Biochemist: The target is clathrin heavy chain from Symbiodinium, possibly just one domain of it: MYTELATMYAKYKPKMLMDFIKMNIQKLNIPKLINACERHYHWEHAVFLYTHYDEYDQAANTMMAGDLSAAVPWILHF

The starting binder is a 120-residue nanobody: QVQLQESGGGLVQAGGSLRLSCAASGSISRFSAIDWDRQAPGKQRELVATIFFTGRTNYADSVKGRFTISRDNAKNTVYLQMNSLKPEDTAVYYCNALKGSRDYPGIDYWGQGTQVTVSS

Structure prediction before any mutation:
């Protein structure tokens, strides 16, 4: 129930997702939620989850993916 | 915009192997994830494997250790290597990609599927 609702926030209401995660983190299936966050381009949320569970290599890789994703639209303006 | 075409299905004896391909066409896009799903007759569609933009992979428990997802970005193609096949793996296999951004839900693209039949 909670993980499925978090997935719906990731898809439809991403601005509410971080607060929902922080309030309910003990009830969430974290691997499943990381998959949803990465799928829906929420790199910051995936980094938070990886870091919270001491997965620092994965957090760093995810931050780099987010930076590349954000940089591509900026480059297209030039 | 993006069209997906699966291939590589067929009939194989239990214990055998197959490699499925999902070729993408259309404009260049940055996919957050590309999936292989399957659907057996009378059953719900099941997620089999995912490859993420970061290169990370994820597998259903029923195929872990037997299936490997990979991709070749230069060819716009995703592969599913299926080893140690079982009759339970019999299904139509679909590839799926999500094109979108963090600001909206995005658009799912599906192929038409390729049949995999594993005989005992």

Which part of the target are we looking at?

Structural biologist: A mostly helical surface around a short loop formed by Tyr41 and His42. Every structure and outcome here is a computed prediction, untested by experiment. Numbering runs sequentially along each chain, without an antibody scheme.

Biochemist: Is complex formation favoured or disfavoured by F52L+R102Y in the binder?

Structural biologist: Disfavoured, by prediction. CDR2 loses an aromatic ring, while CDR3 trades a positive charge for one. Neither this variant nor the start can be placed reliably on the target, so contacts cannot explain the difference. The start stays.

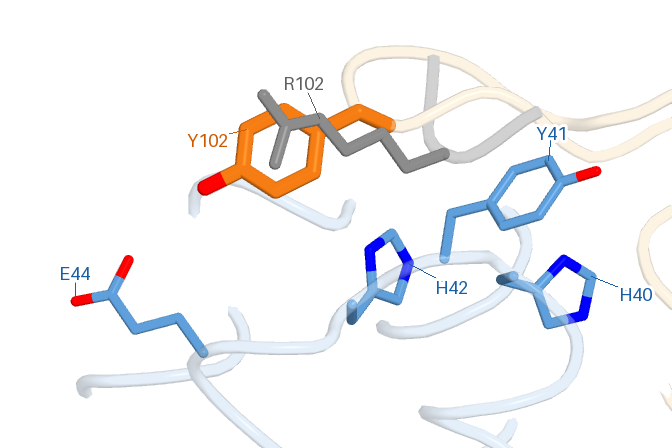
R102Y near target His40, Tyr41 and His42, with the old side chain gray, the new one orange and target residues blue. Here and below, any dashes link polar atoms that lie close in one sampled model; only those that persist from model to model count as bonds in the text.

Biochemist: Would you rate R30S+R102P as positive, negative or null for affinity?

Structural biologist: Negative, the prediction says. It removes arginines from CDR1 and CDR3, and proline restricts the backbone. Again there is no trustworthy complex to interpret, and the start is kept.

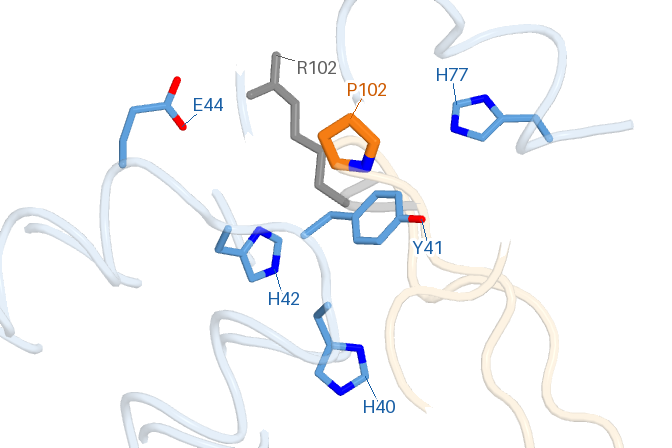
R102P near target His40, Tyr41, His42 and Glu44.

Biochemist: Does F53R+N58D leave affinity intact?

Structural biologist: Predicted affinity actually increases, by a large margin. The previously unplaced nanobody now docks in a defined way. In CDR2, Arg53 lies against target Trp43 and Ala65 and hydrogen-bonds to the Ala65 backbone, while binder Asp58 hydrogen-bonds to target Asn35. Arginine plausibly suits this spot because it offers both a packing surface and hydrogen-bond donors, which phenylalanine lacks. The credit cannot be divided, and both mutations enter the best design so far.

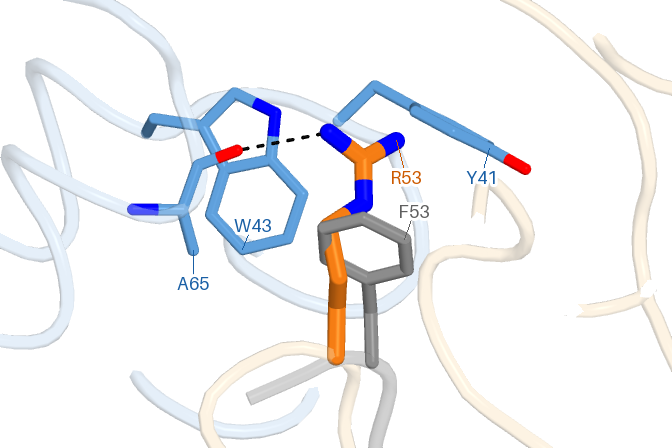
F53R beside target Tyr41, Trp43 and Ala65.

Biochemist: On that background, is D35G+P105M an upgrade or a downgrade?

Structural biologist: A large predicted downgrade, so it is dropped. Binder Asp35 forms a salt bridge with target Arg39, whereas Pro105 in CDR3 has no consistent partner at this stage. The variant has no reliable placement. Losing the countercharge to Arg39 is the likelier cause, though replacing proline could also loosen the loop.

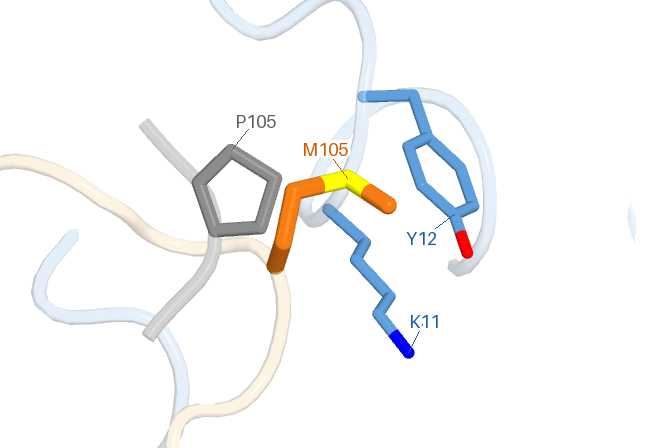
P105M, overlaid on the earlier pose, near target Lys11 and Tyr12.

Biochemist: Does F52T+L98S compromise recognition of the target?

Structural biologist: Yes, modelled recognition is severely compromised. Binder Phe52 rests against target Asn35 and Glu38. Binder Leu98 covers target Arg39 and His40, and its backbone hydrogen-bonds to Tyr41. With two small polar replacements the docking becomes uncertain, suggesting that even these polar target residues need some bulk to pack against.

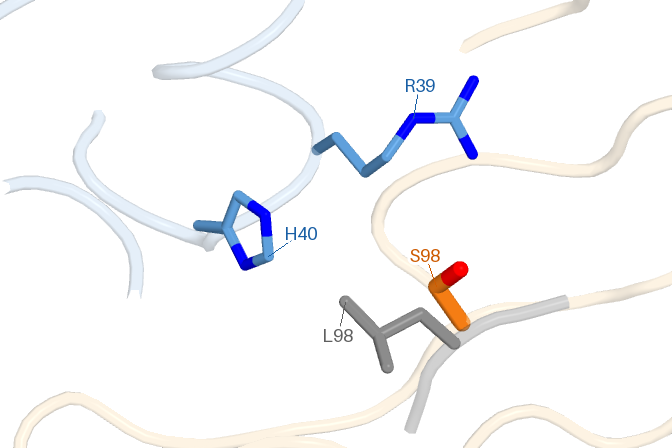
L98S, overlaid on the earlier pose, beside target Arg39 and His40.

Biochemist: Could S32N+F52Q+S101G boost binding?

Structural biologist: No, it is expected to reduce binding sharply. Ser32 in CDR1 nestles among target Arg39, Tyr41 and Trp43, hydrogen-bonding to the Arg39 backbone and, through its own backbone, to Tyr41. Binder Ser101 only grazes target His40 and Tyr41. The variant finds no clear position, perhaps because asparagine crowds the serine's niche and glutamine cannot pack like the Phe52 ring.

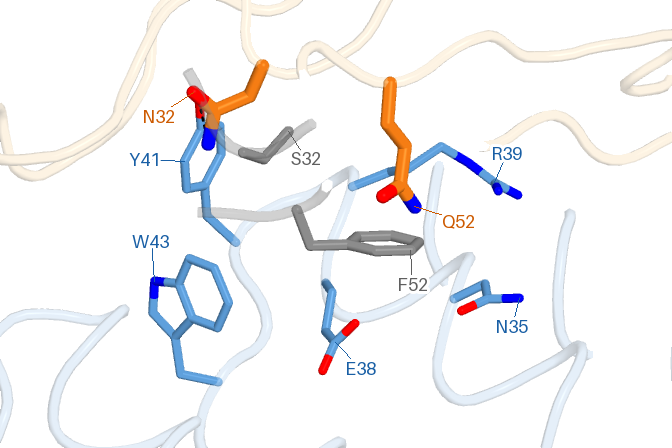
S32N+F52Q with target Asn35, Glu38, Arg39, Tyr41 and Trp43.

Biochemist: Does K99R+G100K+S101N favour or disfavour the complex?

Structural biologist: It favours it, in the prediction. In CDR3, Arg99 brushes target Tyr41 just as lysine does, and Asn101 gives up the serine's faint contacts. Lys100, however, lies against Tyr41, which glycine hardly reaches. A long, positively charged side chain suits an aromatic ring, so that may be the gain, though it is not isolated. All three join the best design so far.

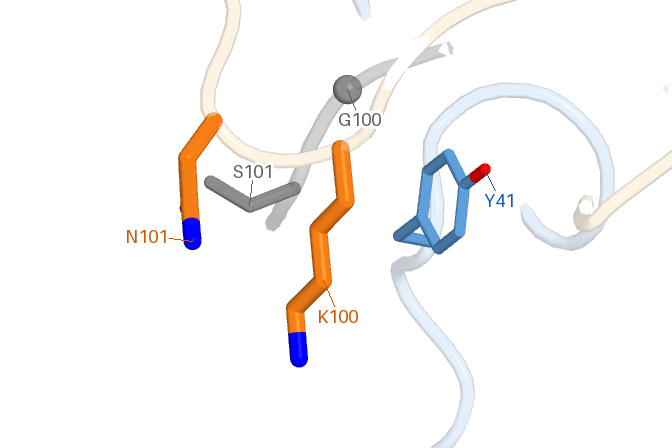
G100K+S101N beside target Tyr41.

Biochemist: How does F52L+K100G rate for affinity?

Structural biologist: Strongly negative, as computed. It removes the binder ring against target Asn35 and Glu38 and the lysine against target Tyr41, and no dependable complex remains. An earlier design docks with Gly100, which casts suspicion on Leu52, although the neighbouring CDR3 residues differ there.

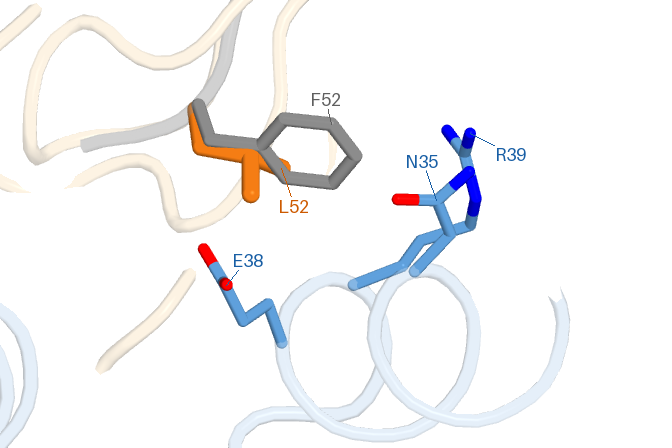
F52L, overlaid on the earlier pose, beside target Asn35, Glu38 and Arg39.

Biochemist: Is affinity preserved with R30E+F52L+R99D?

Structural biologist: No, predicted affinity drops steeply. Binder Arg30 has a salt bridge with target Asp67, which glutamate would be expected to repel. The variant also reverses the charge at binder position 99, near target Tyr41, and loses the Phe52 ring. Any of these could explain why its placement becomes unreliable.

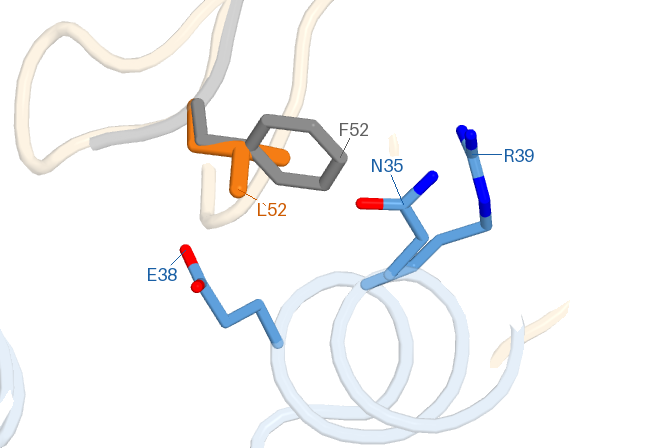
F52L, superimposed on the earlier pose, with target Asn35, Glu38 and Arg39.

Biochemist: For binding, is S32R+R102I an upgrade or a downgrade?

Structural biologist: A major downgrade in the model. Binder Arg102 has no stable contact to lose, but Ser32 sits close against the target backbone at Arg39. Arginine is probably too large for that space, which could account for the loss of a defined complex.

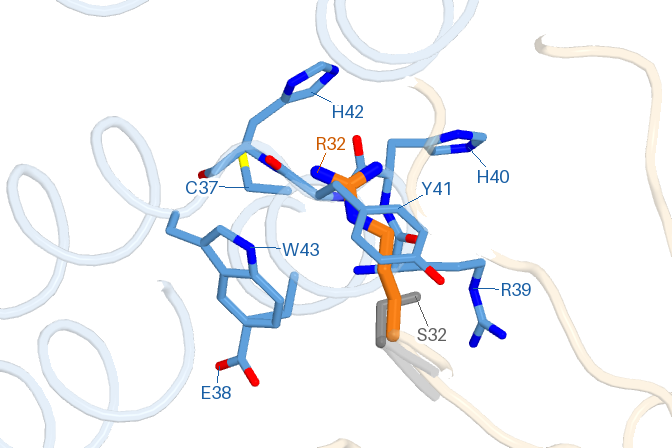
S32R, overlaid on the earlier pose, with target Cys37 through Trp43.

Biochemist: Does K100F+R102D compromise recognition?

Structural biologist: Yes, predicted recognition suffers badly. Phenylalanine might seem a natural substitute for binder Lys100 against target Tyr41, yet no convincing arrangement emerges. Together the mutations strip two positive charges from CDR3 and add a negative one. That may matter, but the contacts do not settle it.

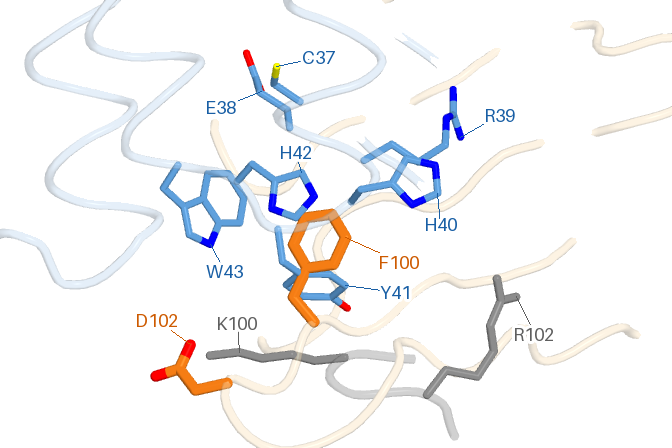
K100F+R102D, overlaid on the earlier pose, with target Cys37 through Trp43.

Biochemist: Could F52L+R53F strengthen binding?

Structural biologist: No, computed binding is far weaker. Restoring binder Phe53 removes the side chain that hydrogen-bonds to the target's Ala65 backbone, and the docking is as uncertain as at the start. That fits a need for more than an aromatic ring beside target Trp43, but F52L clouds the comparison.

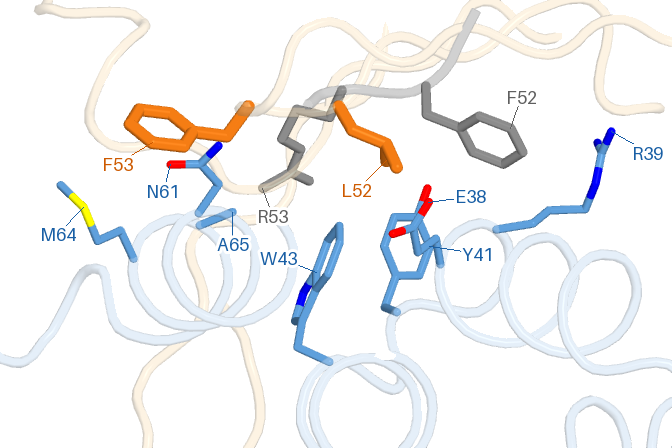
F52L+R53F with target Glu38, Arg39, Trp43 and Ala65.

Biochemist: Is the complex favoured or disfavoured by F52R+R53G+R102N?

Structural biologist: Heavily disfavoured, according to the model. Glycine leaves no side chain to meet target Trp43 and Ala65, and the flat ring against Asn35 and Glu38 becomes a flexible, charged chain. Binder Arg52 could in principle pair with target Glu38, but no reliable structure supports that. Binder position 102 has no lasting contact to forfeit.

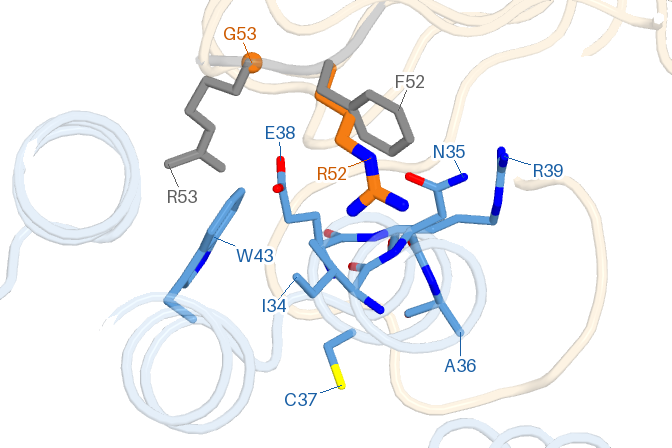
F52R+R53G, overlaid on the earlier pose, with target Asn35, Glu38, Arg39 and Trp43.

Biochemist: Is S32M+R56K+R99W positive, negative or null for affinity?

Structural biologist: Very negative, by prediction. Arg56 in CDR2 hydrogen-bonds to target Asn35 and Tyr50 and forms a salt bridge with Glu38. Lysine keeps the charge, but probably cannot span those partners as arginine's broad tip does. Added bulk at binder positions 32 and 99 may also contribute to the variant's failure to settle on the target.

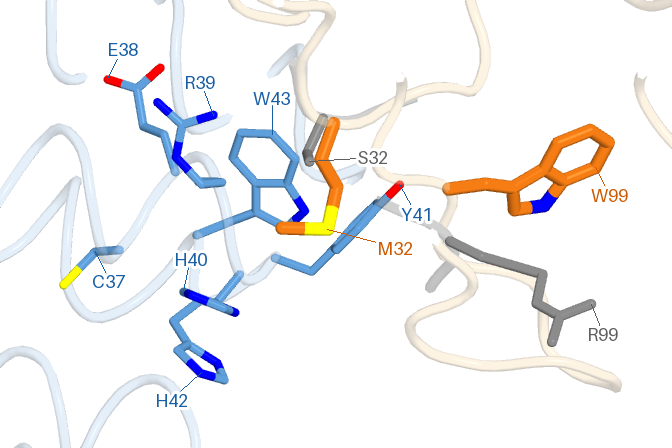
S32M+R99W, overlaid on the earlier pose, with target Cys37 through Trp43.

Biochemist: Does F52L+R53I leave affinity intact?

Structural biologist: No, modelled affinity falls a long way. Isoleucine offers hydrophobic surface to target Trp43 and Ala65, but lacks arginine's reach and hydrogen-bonding tip. The defined docking disappears, though losing binder Phe52 could again be responsible.

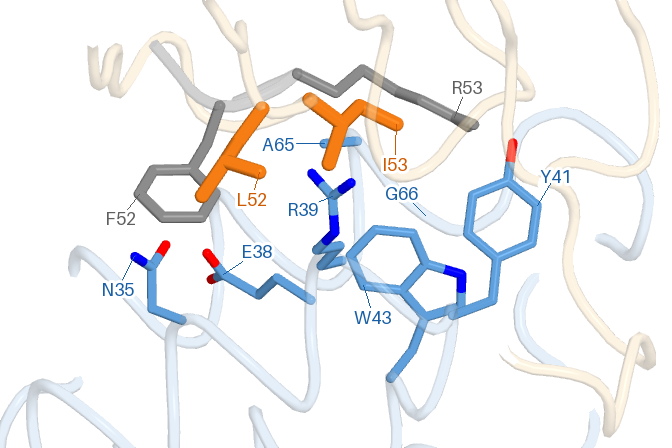
F52L+R53I with target Asn35, Glu38, Trp43 and Ala65.

Biochemist: Would A33L+T50V+L98P be an upgrade or a downgrade?

Structural biologist: A steep downgrade is predicted. All three binder positions meet target Arg39: Ala33 lightly, Thr50 through a hydrogen bond and Leu98 through packing. Leucine may crowd the alanine's place, and valine lacks threonine's hydroxyl. Proline could also disturb the backbone hydrogen bond from position 98 to target Tyr41. The variant cannot be placed with any certainty.

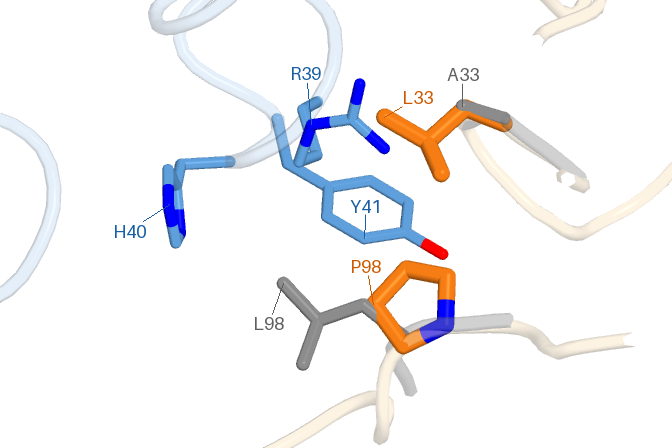
A33L+L98P, overlaid on the earlier pose, with target Arg39, His40 and Tyr41.

Biochemist: Does F31L+R102K compromise recognition?

Structural biologist: No, predicted recognition improves. Binder Leu31 skims target Tyr41 just as phenylalanine does, and Lys102, like arginine, has no regular partner, so their own contacts do not explain it. Elsewhere, binder Tyr104 gains packing against target Pro14 and His42, perhaps because CDR3 settles differently. Both mutations are carried into the best design so far.

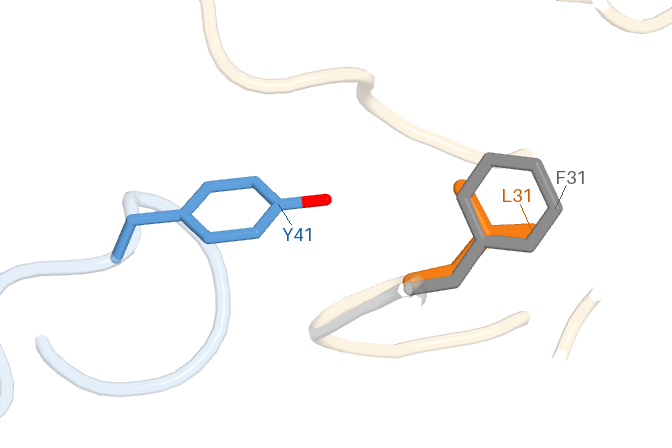
F31L beside target Tyr41.

Biochemist: Could S32A+K100A boost binding from there?

Structural biologist: No, expected binding is much reduced. Alanine removes the binder hydroxyl that bonds to the target's Arg39 backbone, and trims away the lysine lying along target Tyr41. No clear docking survives. Since alanine should fit at position 32, small size alone may be insufficient there, although K100A could also explain the loss.

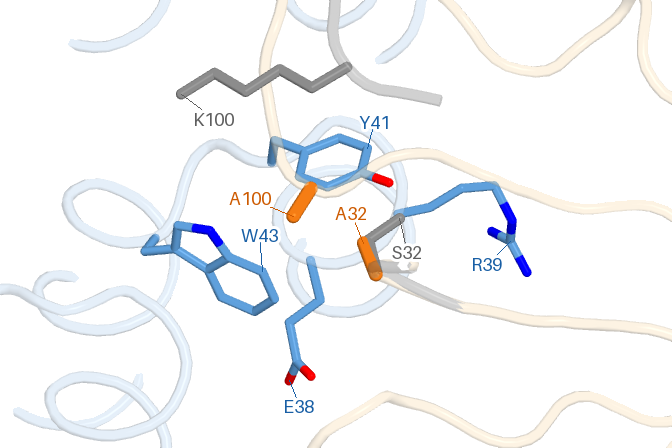
S32A+K100A, overlaid on the earlier pose, with target Glu38, Arg39, Tyr41 and Trp43.

Biochemist: Is complex formation favoured or disfavoured by S32Q+T54L?

Structural biologist: Strongly disfavoured, as modelled. Glutamine can hydrogen-bond, but is probably too long for the niche of binder Ser32. Binder Thr54 makes only glancing contact with target Glu38, Asn61, Thr62 and Ala65, and leucine may fit that largely polar patch poorly. The variant's position is unresolved, and it is set aside.

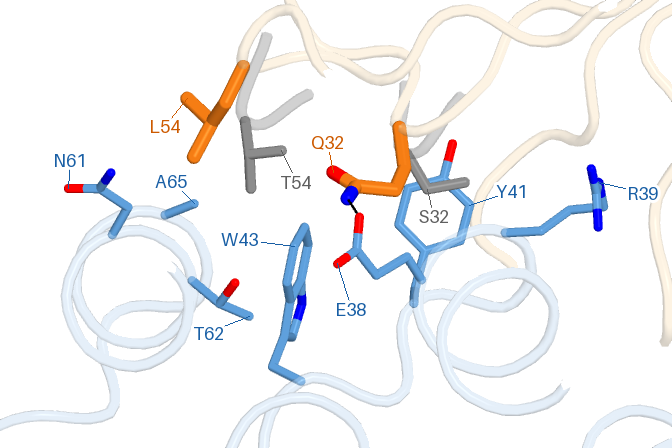
S32Q+T54L with target Glu38, Arg39, Tyr41, Trp43, Asn61 and Thr62.

Biochemist: Which design comes out best overall?

Structural biologist: The one carrying F31L+F53R+N58D+K99R+G100K+S101N+R102K. It is predicted to bind far better than the start, with a confidently modelled interface: QVQLQESGGGLVQAGGSLRLSCAASGSISRLSAIDWDRQAPGKQRELVATIFRTGRTDYADSVKGRFTISRDNAKNTVYLQMNSLKPEDTAVYYCNALRKNKDYPGIDYWGQGTQVTVSS

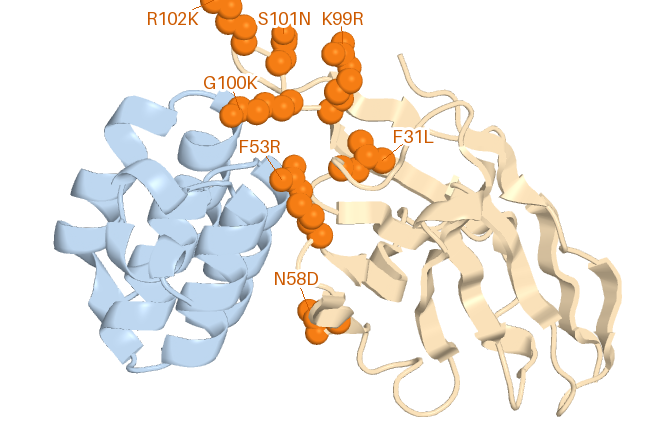
The final complex, with the target pale blue, the binder pale orange and side chains that differ from the start as orange spheres.

Biochemist: So what does this target want from a binder?

Structural biologist: The predictions favour a close fit around target Arg39 and Tyr41. The binder supplies a small hydroxyl side chain at Ser32, a negative charge at Asp35, a hydrogen-bonding group at Thr50, hydrophobic bulk at Leu98 and a long, positive side chain at Lys100.

In CDR2, they favour aromatic Phe52 against target Asn35 and Glu38, with binder Arg56 and Asp58 adding polar bonds to that patch, and Arg53 reaching target Trp43 and the Ala65 backbone. Binder Tyr104 extends the final interface to target Pro14 and His42, and binder Pro105 to target Lys11 and Tyr12.

They argue against enlarging Ser32 or removing its hydroxyl, replacing Phe52 or the CDR2 arginines, taking partners away from target Arg39, and draining positive charge from CDR3. Every variant combines mutations, so each preference for a single position remains an inference.